Nanobody design against the UPF0248 protein B6F84_01540

The target is B6F84_01540, a UPF0248 family protein from Thermoprotei, and the sequence used here may represent one domain of it. The binder is a 120-residue nanobody. Residues are numbered sequentially along each chain, without an antibody numbering scheme. All structures and binding effects described here are calculated, and none has been measured.

Target sequence: MKIKEAINMIIWKYKDRKEDFQLVIRDRFVNEVEIPFKDIQRVDNNYIYLYNETIIPLHRVLRIKKGNITIWRRYST

Starting nanobody: QVQLQESGGGLVQPGGSLRLSCAASGSISGYFSVGWYRQAPGKQREQVATIYGPSLIYYADSVKGRFTISRDNAKNTVYLQMNSLKPEDTAVYYCNARKFPDADDEYDSWGQGTQVTVSS

Modelled complex:
């Protein structure tokens, strides 16, 4: 499943359970930041848009978690 | 790039409180992160408290339960309420704002710092 499809599934099909999901991105200071899905407004082919107008490039997403379980990860060899 | 100016530092006794303010020259809503860092003499700069996006707040373990970060987007200001201060909290405190999560160092805005000294 492509990342845009995974994010849209959570936003729309699991909208009553958004607090269970986190978007994991790289951070210079704490290595990884887990952005709660409740903060995500929308996604297009290139970017994730947060409700504070922050833009996260899709290629910066490392994993998607539900609780402590990884449900999507960027494929690496 | 927004310009950041810290205020509210000073000398305080152990157990005391200070409130730091970081005034931004323009809107800081839409920034990926805004927060506070500190650097003690002879040490590397460390993260203290950061707001990521609309709601996520990070605190260093050393300050949890004692420090509270907040912001007022209408005033373009970020605050750090520091309670139960310890000598180990002595440092220069810097405000930081990062526009994008993948920005290199070039997109960081840093204030000039405000000194906090905790001693008897």
């Amino acid at each position: 499943m492509k990342i845009k499809e995974a994010i849209n599934m959570i936003i729309w099909k699991y909208k009553d359970r958004k607090e269970d999901f986190q978007l994991v991105i790289r951070d210079r200071f704490v290595n990884e930041v887990e952005i709660p899905f409740k903060d995500i407004q929308r996604v297009d082919n290139n970017y994730i848009y947060l409700y504070n107008e922050t833009i996260i490039p899709l290629h910066r997403v490392l994993r998607i978690k539900k609780g402590n379980i990884t449900i999507w990860r960027r494929y690496s060899t | 790039q927004v310009q950041l100016q810290e205020s509210g530092g000073g000398l305080v006794q152990p157990g005391g409180s200070l409130r730091l303010s970081c005034a931004a020259s323009g809107s800081i809503s839409g920034y990926f992160s805004v927060g506070w860092y500190r650097q003690a003499p002879g040490k590397q700069r460390e993260q203290v408290a950061t707001i990521y996006g609309p709601s996520l707040i990070y605190y260093a373990d050393s300050v949890k339960g004692r420090f509270t970060i907040s912001r007022d987007n209408a005033k373009n200001t970020v605050y750090l309420q520091m309670n139960s201060l310890k000598p180990e909290d002595t440092a220069v405190y810097y405000c930081n704002a990062r526009k994008f999560p993948d920005a290199d160092d070039e997109y960081d805005s840093w204030g000039q710092g405000t000194q906090v000294t905790v001693s008897s």

The site consists mostly of strands and the loops between them. The target presents a hydrophobic patch around Ile25, Ile55, Ile56 and Pro57, a mixed stretch running from Asp27 and Arg28 through Phe29 and Val30, and a loop at Tyr51 and Asn52 near the helical residues Lys38 and Asp39. In the starting model, the nanobody's CDR1 and CDR3 share the hydrophobic patch, CDR2 reaches from Asp27 to Asn52, and CDR3 forms salt bridges with Asp27 and Arg28. Every mutation below is in the nanobody. Each variant is compared with the reference, meaning the best design up to that point.

Variant 1. Mutating glycine 30 to threonine and glycine 53 to threonine gives a nanobody that is predicted to bind much more weakly. In the reference, Gly30 of CDR1 grazes target Asn52, Glu53 and Thr54, while Gly53 of CDR2 sits at the edge of target Leu50 and Asn52. The variant has no reliable bound model. Branched side chains may crowd this loop or restrict backbone shapes that glycine allows, though the two effects cannot be separated. The starting design remains the reference.

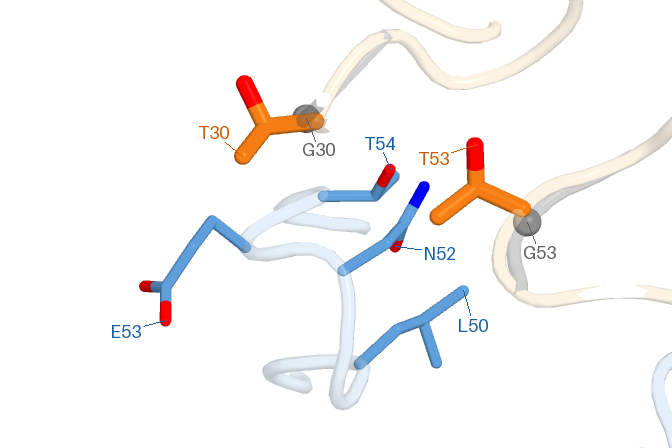
Glycines 30 and 53 to threonine, overlaid on the reference pose near target Leu50, Asn52, Glu53 and Thr54, with old side chains in gray, new ones in orange and target residues in blue. Only one of the repeated predictions is pictured each time, with dashes for its possible hydrogen bonds; the text counts only contacts that most of the models share.

Variant 2. Proline 54 to lysine, together with serine 55 to arginine, is expected to reduce affinity sharply. At the tip of CDR2, Pro54 rests against target Asp39, Leu50, Tyr51 and Asn52, and Ser55 hydrogen bonds to Lys38 and Asp39. The variant cannot be placed with confidence. Although Asp39 might seem to invite positive charge, Lys38 lies beside it, and long flexible side chains probably fit poorly where compact ones sat. Neither mutation is kept.

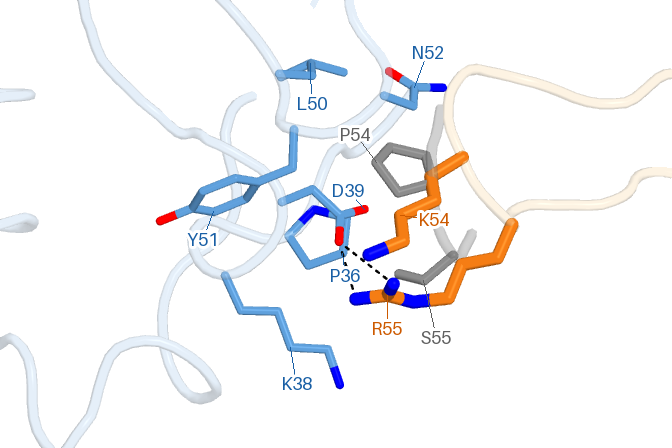
Proline 54 to lysine and serine 55 to arginine, with target Lys38, Asp39, Leu50, Tyr51 and Asn52.

Variant 3. Changing glycine 30 to serine and proline 54 to serine is predicted to diminish binding greatly. Both positions border target Asn52, and with the serines in place no dependable complex emerges. Serine is small, so bulk is a less likely explanation here. Losing the proline's nonpolar ring and rigidity, or the glycine's backbone freedom, could account for the result. The reference is unchanged.

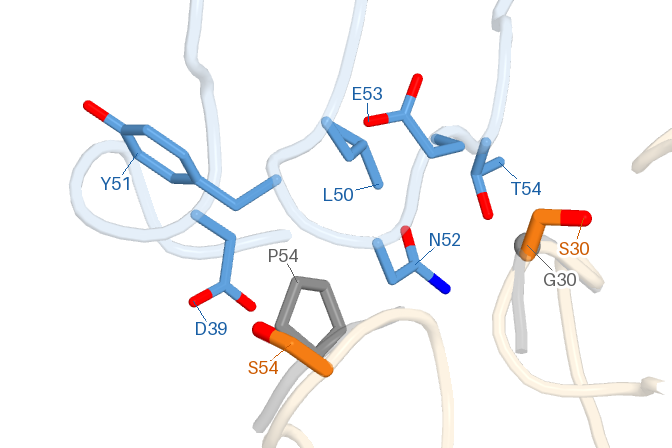
Glycine 30 to serine and proline 54 to serine, overlaid on the reference pose beside target Asp39, Leu50, Tyr51, Asn52 and Thr54.

Variant 4. With glycine 53 to asparagine as its only mutation, the nanobody is predicted to bind far more weakly. Gly53 makes only slight contact with target Leu50 and Asn52, yet replacing it is enough to leave the binding mode uncertain. The likely inference is that this position has no room for a side chain, or that the CDR2 turn needs glycine. A residue with little contact can still matter, and Gly53 stays.

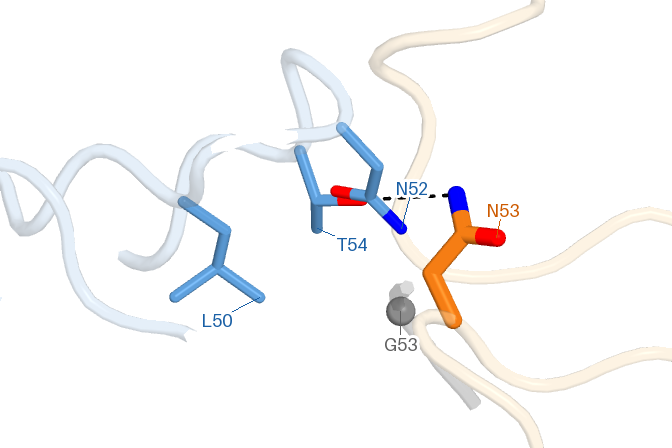
Glycine 53 to asparagine, with target Leu50, Asn52 and Thr54.

Variant 5. The pairing of phenylalanine 32 to threonine with leucine 56 to isoleucine is expected to reduce affinity. Phe32 of CDR1 lies against target Ile25, Thr54 and Ile56, whereas Leu56 of CDR2 only brushes the stretch from Val33 to Pro36, along with Asp39. The variant yields no trustworthy pose. Threonine is probably too small to cover the hydrophobic surface beneath the ring, but the isoleucine may also contribute. Both mutations are dropped.

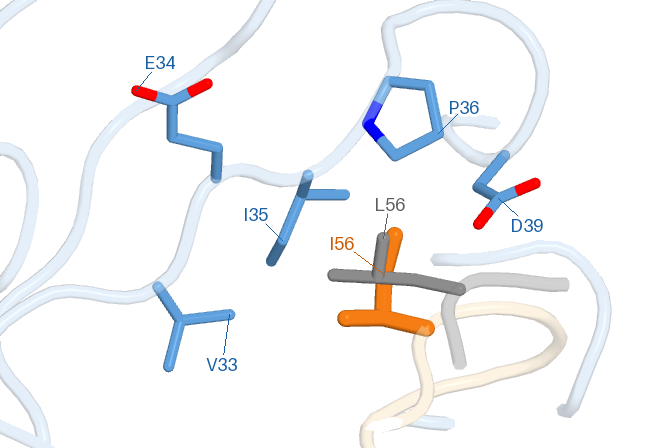
Leucine 56 to isoleucine, with target Val33, Glu34, Ile35, Pro36 and Asp39.

Variant 6. Tyrosine 52 to serine plus proline 54 to leucine is predicted to make binding much weaker. In the reference, Tyr52 of CDR2 hydrogen bonds to target Asp27 and leans on Asp27 and Val33. The variant has no clear bound position. Serine retains a hydroxyl but gives up the ring and its reach, while leucine remains nonpolar but lacks proline's backbone constraint. Either loss could matter, and the reference stands.

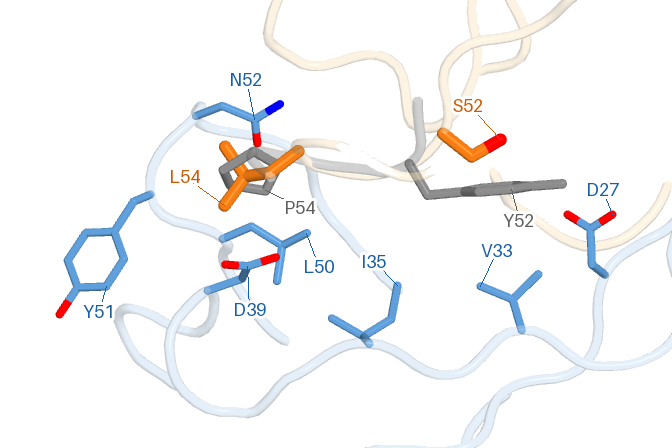
Tyrosine 52 to serine and proline 54 to leucine, with target Asp27, Val33, Asp39, Leu50, Tyr51 and Asn52.

Variant 7. Replacing glycine 53 with aspartate and aspartate 102 with leucine is predicted to diminish binding severely. Asp102 of CDR3 has only marginal contact with target Arg60 in the reference, and the variant's contacts cannot be assigned reliably. Since a similarly sized side chain at position 53 is enough to cause a large predicted loss in variant 4, this result says little about Leu102. Neither is adopted.

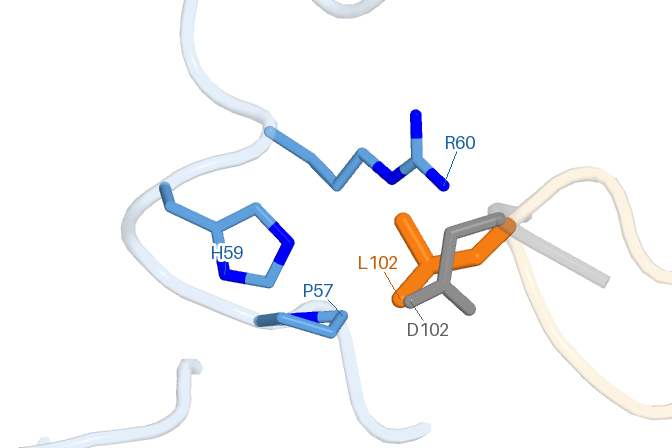
Aspartate 102 to leucine, overlaid on the reference pose near target Pro57, His59 and Arg60.

Variant 8. When proline 54 goes to phenylalanine and phenylalanine 100 to tyrosine, affinity is expected to fall steeply. Phe100 of CDR3 just reaches target Ile55, while Pro54 sits closely against the Leu50 to Asn52 segment. No convincing complex is modelled for the variant. Every replacement of Pro54 so far accompanies a large predicted loss, which makes it the likelier cause, although it is never mutated alone. The starting design is still the reference.

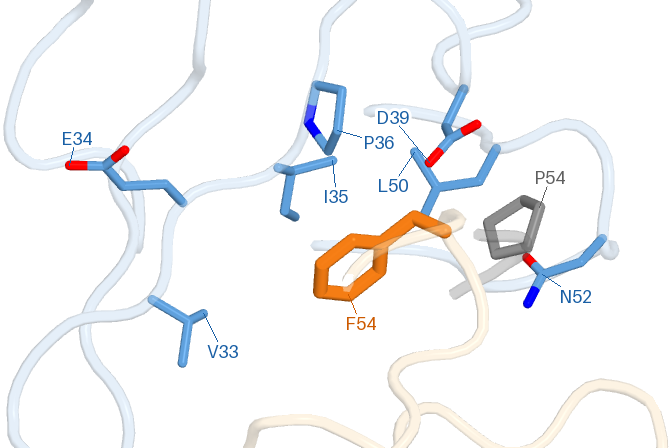
Proline 54 to phenylalanine, with target Ile35, Pro36, Asp39, Leu50 and Asn52.

Variant 9. Valine 34 to isoleucine is predicted to leave binding about the same. Neither side chain makes a persistent contact with the target from this CDR1 position. The extra carbon appears to be accommodated without adding anything to the interface, so Val34 is retained.

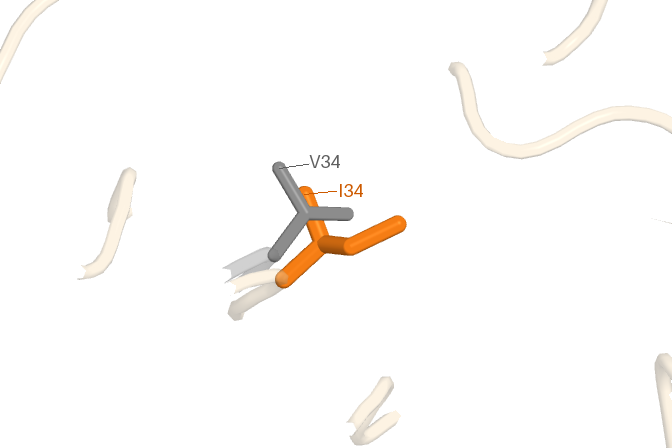
Valine 34 to isoleucine, with no target residue close enough to be drawn.

Variant 10. Mutating serine 29 to asparagine and phenylalanine 100 to tryptophan gives a nanobody that is predicted to bind more tightly. Where Ser29 of CDR1 only skims target Asn52, Asn29 settles against it and hydrogen bonds to its backbone. In CDR3, the light touch on target Ile55 becomes packing of Trp100 against Tyr47, Ile55 and Pro57. The longer amide plausibly suits the polar loop, and the broader ring the hydrophobic patch, but their shares of the gain are unknown. This variant becomes the reference.

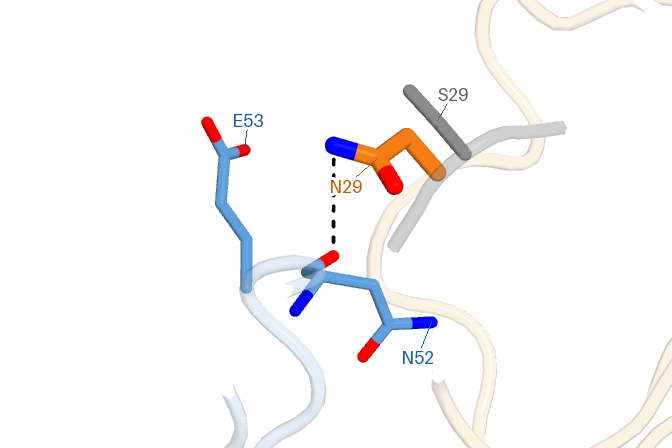
Serine 29 to asparagine, with target Asn52 and Glu53.

Variant 11. Aspartate 102 to tyrosine and aspartate 108 to tyrosine are together expected to reduce affinity greatly. In the new reference, Asp102 forms a salt bridge with target Arg60 and a backbone hydrogen bond to Arg28, and Asp108 forms a salt bridge with Arg28. The variant's placement is unreliable. Exchanging these CDR3 acids for bulky neutral rings probably leaves the target's arginines less well matched, though either mutation could dominate. Both are discarded.

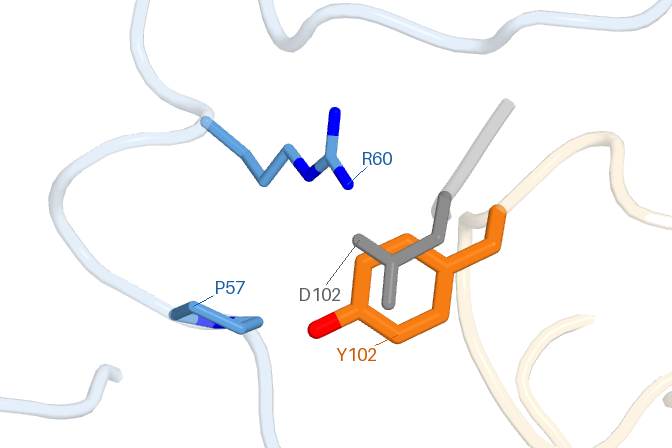
Aspartate 102 to tyrosine, with target Pro57 and Arg60.

Variant 12. A nanobody carrying glycine 30 to phenylalanine and arginine 98 to lysine is predicted to bind much more weakly. In the reference, Gly30 now shares a backbone hydrogen bond with target Asn52. Arg98 of CDR3 pairs with target Asp27 and lies against Phe29, despite the like charge of Arg28 nearby. The variant has no well-defined pose. A ring at position 30 may obstruct the close backbone approach, and lysine keeps the charge but loses arginine's flat guanidinium group. The reference is kept.

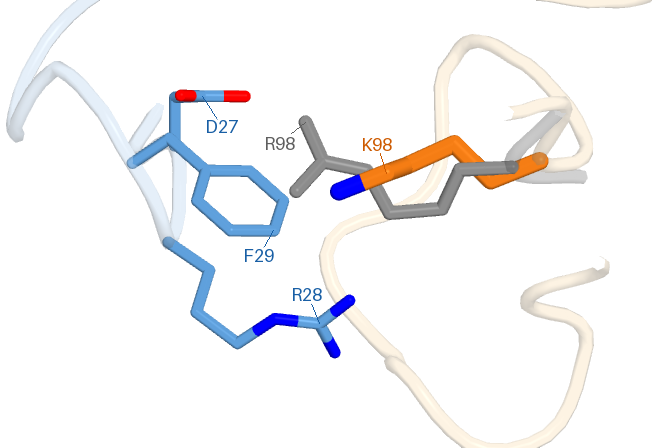
Arginine 98 to lysine, overlaid on the reference pose beside target Asp27, Arg28 and Phe29.

Variant 13. Tyrosine 52 to arginine, combined with aspartate 102 to glutamate, is predicted to diminish binding substantially. On charge alone, arginine could pair with target Asp27 and glutamate could preserve the link to Arg60, but no credible complex results. As in variant 6, position 52 loses the aromatic ring that covers target Val33. That is a plausible cause, although the glutamate is not tested separately. Neither mutation goes forward.

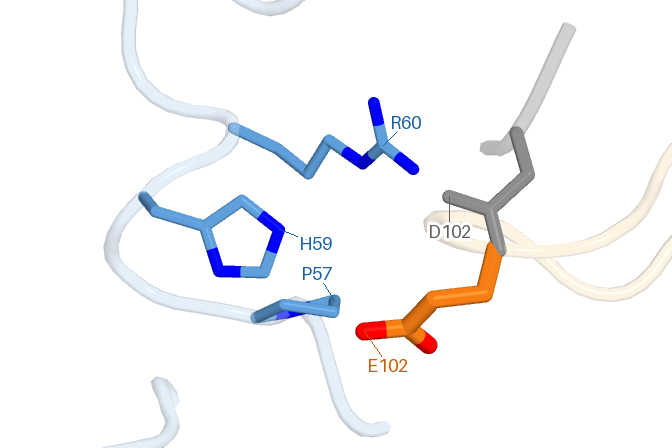
Aspartate 102 to glutamate, overlaid on the reference pose near target Pro57, His59 and Arg60.

Variant 14. Changing glycine 30 to aspartate and glycine 53 to histidine is expected to lower affinity by a wide margin. Both glycines hydrogen bond to target Asn52 through their backbones in the reference, and the variant cannot be positioned reliably. The result fits the earlier suggestion that CDR1 and CDR2 approach this loop too closely to accept side chains here. An acid near target Glu53 may add repulsion. The glycines remain.

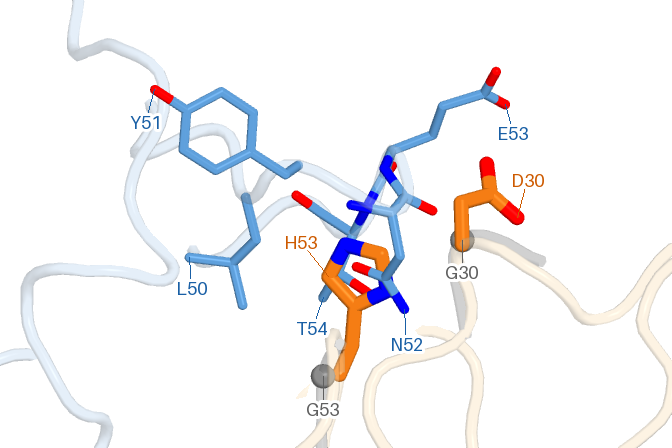
Glycine 30 to aspartate and glycine 53 to histidine, overlaid on the reference pose with target Leu50 through Thr54.

Variant 15. The single mutation of aspartate 108 to glutamate is predicted to boost binding. The salt bridge with target Arg28 persists with the longer side chain. Elsewhere, the nanobody's Phe32 gains contact with target Ile35, Trp100 with Ile56, and framework Gln47 with Phe29, while Pro101 loses its packing against Ile25. The extra reach may let the nanobody seat itself better while keeping the charge pair. Glu108 joins the reference.

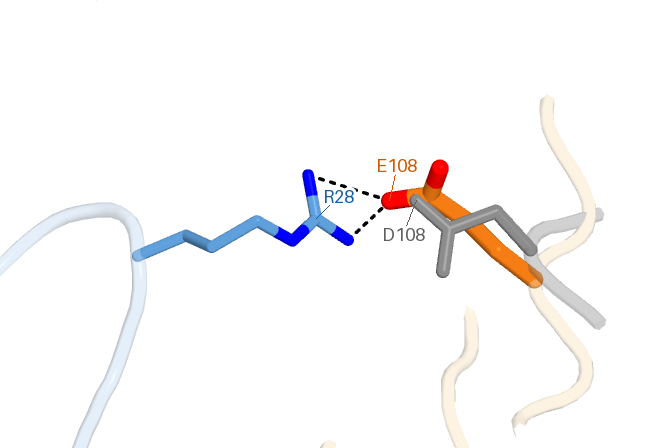
Aspartate 108 to glutamate, with target Arg28.

Variant 16. Tyrosine 52 to phenylalanine, along with proline 101 to isoleucine, is expected to enhance affinity. Phe52 gives up the hydrogen bond to target Asp27 but still lies against Asp27 and Val33, and adds Val30, suggesting that the ring matters more than the hydroxyl. Ile101, like the proline, only grazes target Ile55. In CDR1, Phe32 gains contact with target Leu50, and backbone bonding to Thr54 passes from Tyr31 to Gly30 and Phe32. The nanobody's Gln47 loses contact with Phe29, and its Glu106 loses a salt bridge with Arg28. Neither mutation can be credited alone, and both enter the reference.

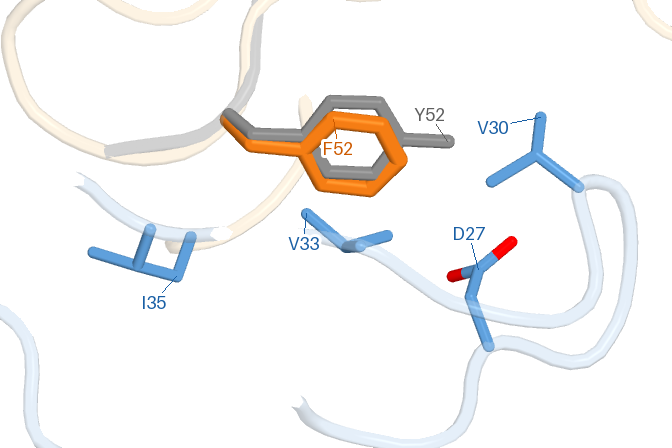
Tyrosine 52 to phenylalanine, with target Asp27, Val30, Val33 and Ile35.

Variant 17. With phenylalanine 32 to tyrosine and aspartate 102 to arginine, predicted affinity is essentially unchanged. Tyr32 stays on target Ile25 and Ile56 and hydrogen bonds to Asp27, but gives up contacts with Ile35, Leu50 and Thr54. Asp102 by now only brushes target Tyr47 and Pro57, whereas Arg102 rests on Tyr47 and hydrogen bonds to Tyr49. The nanobody's Tyr31, Asp104 and Glu106 gain polar contacts with target Thr54, His59 and Arg28 respectively, while Pro54 loses Tyr51. These gains and losses appear to cancel, and position 102 evidently need not be acidic in this setting. The reference does not change.

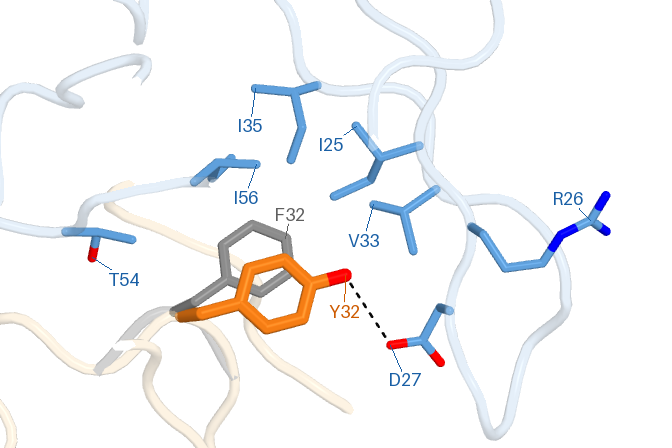
Phenylalanine 32 to tyrosine, with target Ile25, Asp27, Ile35, Thr54 and Ile56.

Variant 18. Tyrosine 58 to arginine is predicted to bind about as tightly as the reference. Tyr58 of CDR2 covers target Val30 and Val33 and hydrogen bonds to the backbone of Glu34, whereas Arg58 bonds to the backbone of Glu32 instead. The nanobody also loses the Phe32 backbone bond to target Thr54 and the Leu56 contact with Pro36. The contacts do not explain why these losses cost so little. Tyr58 is kept.

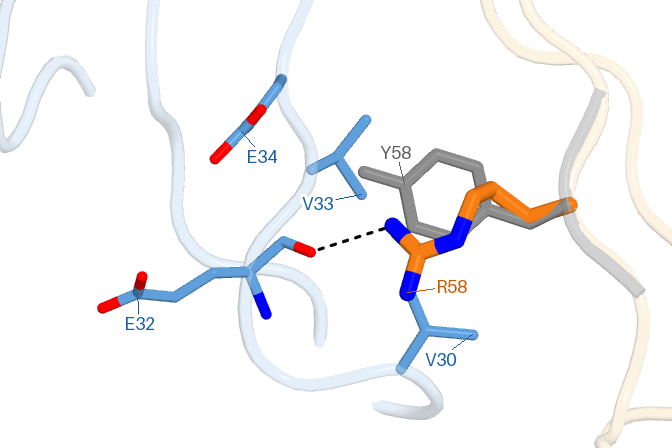
Tyrosine 58 to arginine, with target Val30, Glu32, Val33 and Glu34.

The best design overall is variant 16, which carries Asn29, Phe52, Trp100, Ile101 and Glu108. It is predicted to bind far more tightly than the starting nanobody, and its interface is modelled with confidence.

Final nanobody: QVQLQESGGGLVQPGGSLRLSCAASGSINGYFSVGWYRQAPGKQREQVATIFGPSLIYYADSVKGRFTISRDNAKNTVYLQMNSLKPEDTAVYYCNARKWIDADDEYESWGQGTQVTVSS

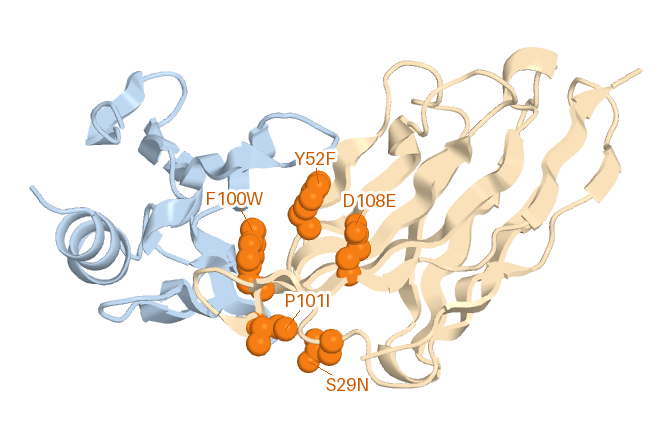
The final complex, with the target in pale blue, the nanobody in pale orange and side chains that differ from the start as orange spheres.

The predictions favor aromatic coverage of this target's hydrophobic surfaces. In the final model, the nanobody's Phe32 and Trp100 share target Ile25 and Ile56, with Trp100 extending over Ile55, Pro57 and Arg60. Phe52 covers target Val30 and Val33, and framework Tyr37 and Trp110 meet Phe29. Among the charged positions, the models favor keeping Arg98 opposite target Asp27, and glutamate over aspartate at position 108 opposite Arg28.

Around target Asn52, the predictions favor a close fit by Gly30, Gly53 and Pro54, with Asn29 providing polar contacts and the small Ser55 bonding to target Lys38 and Asp39. Nanobody positions 34, 58 and 102 each accept a substitution with little predicted change, the last as part of a pair. The changes to avoid are side chains at positions 30 and 53, replacement of Pro54, loss of the ring at 32 or 52, and removal of both acids at 102 and 108 together. Of these warnings, only the one for Gly53 rests on an isolated mutation, and the others are inferred from paired changes.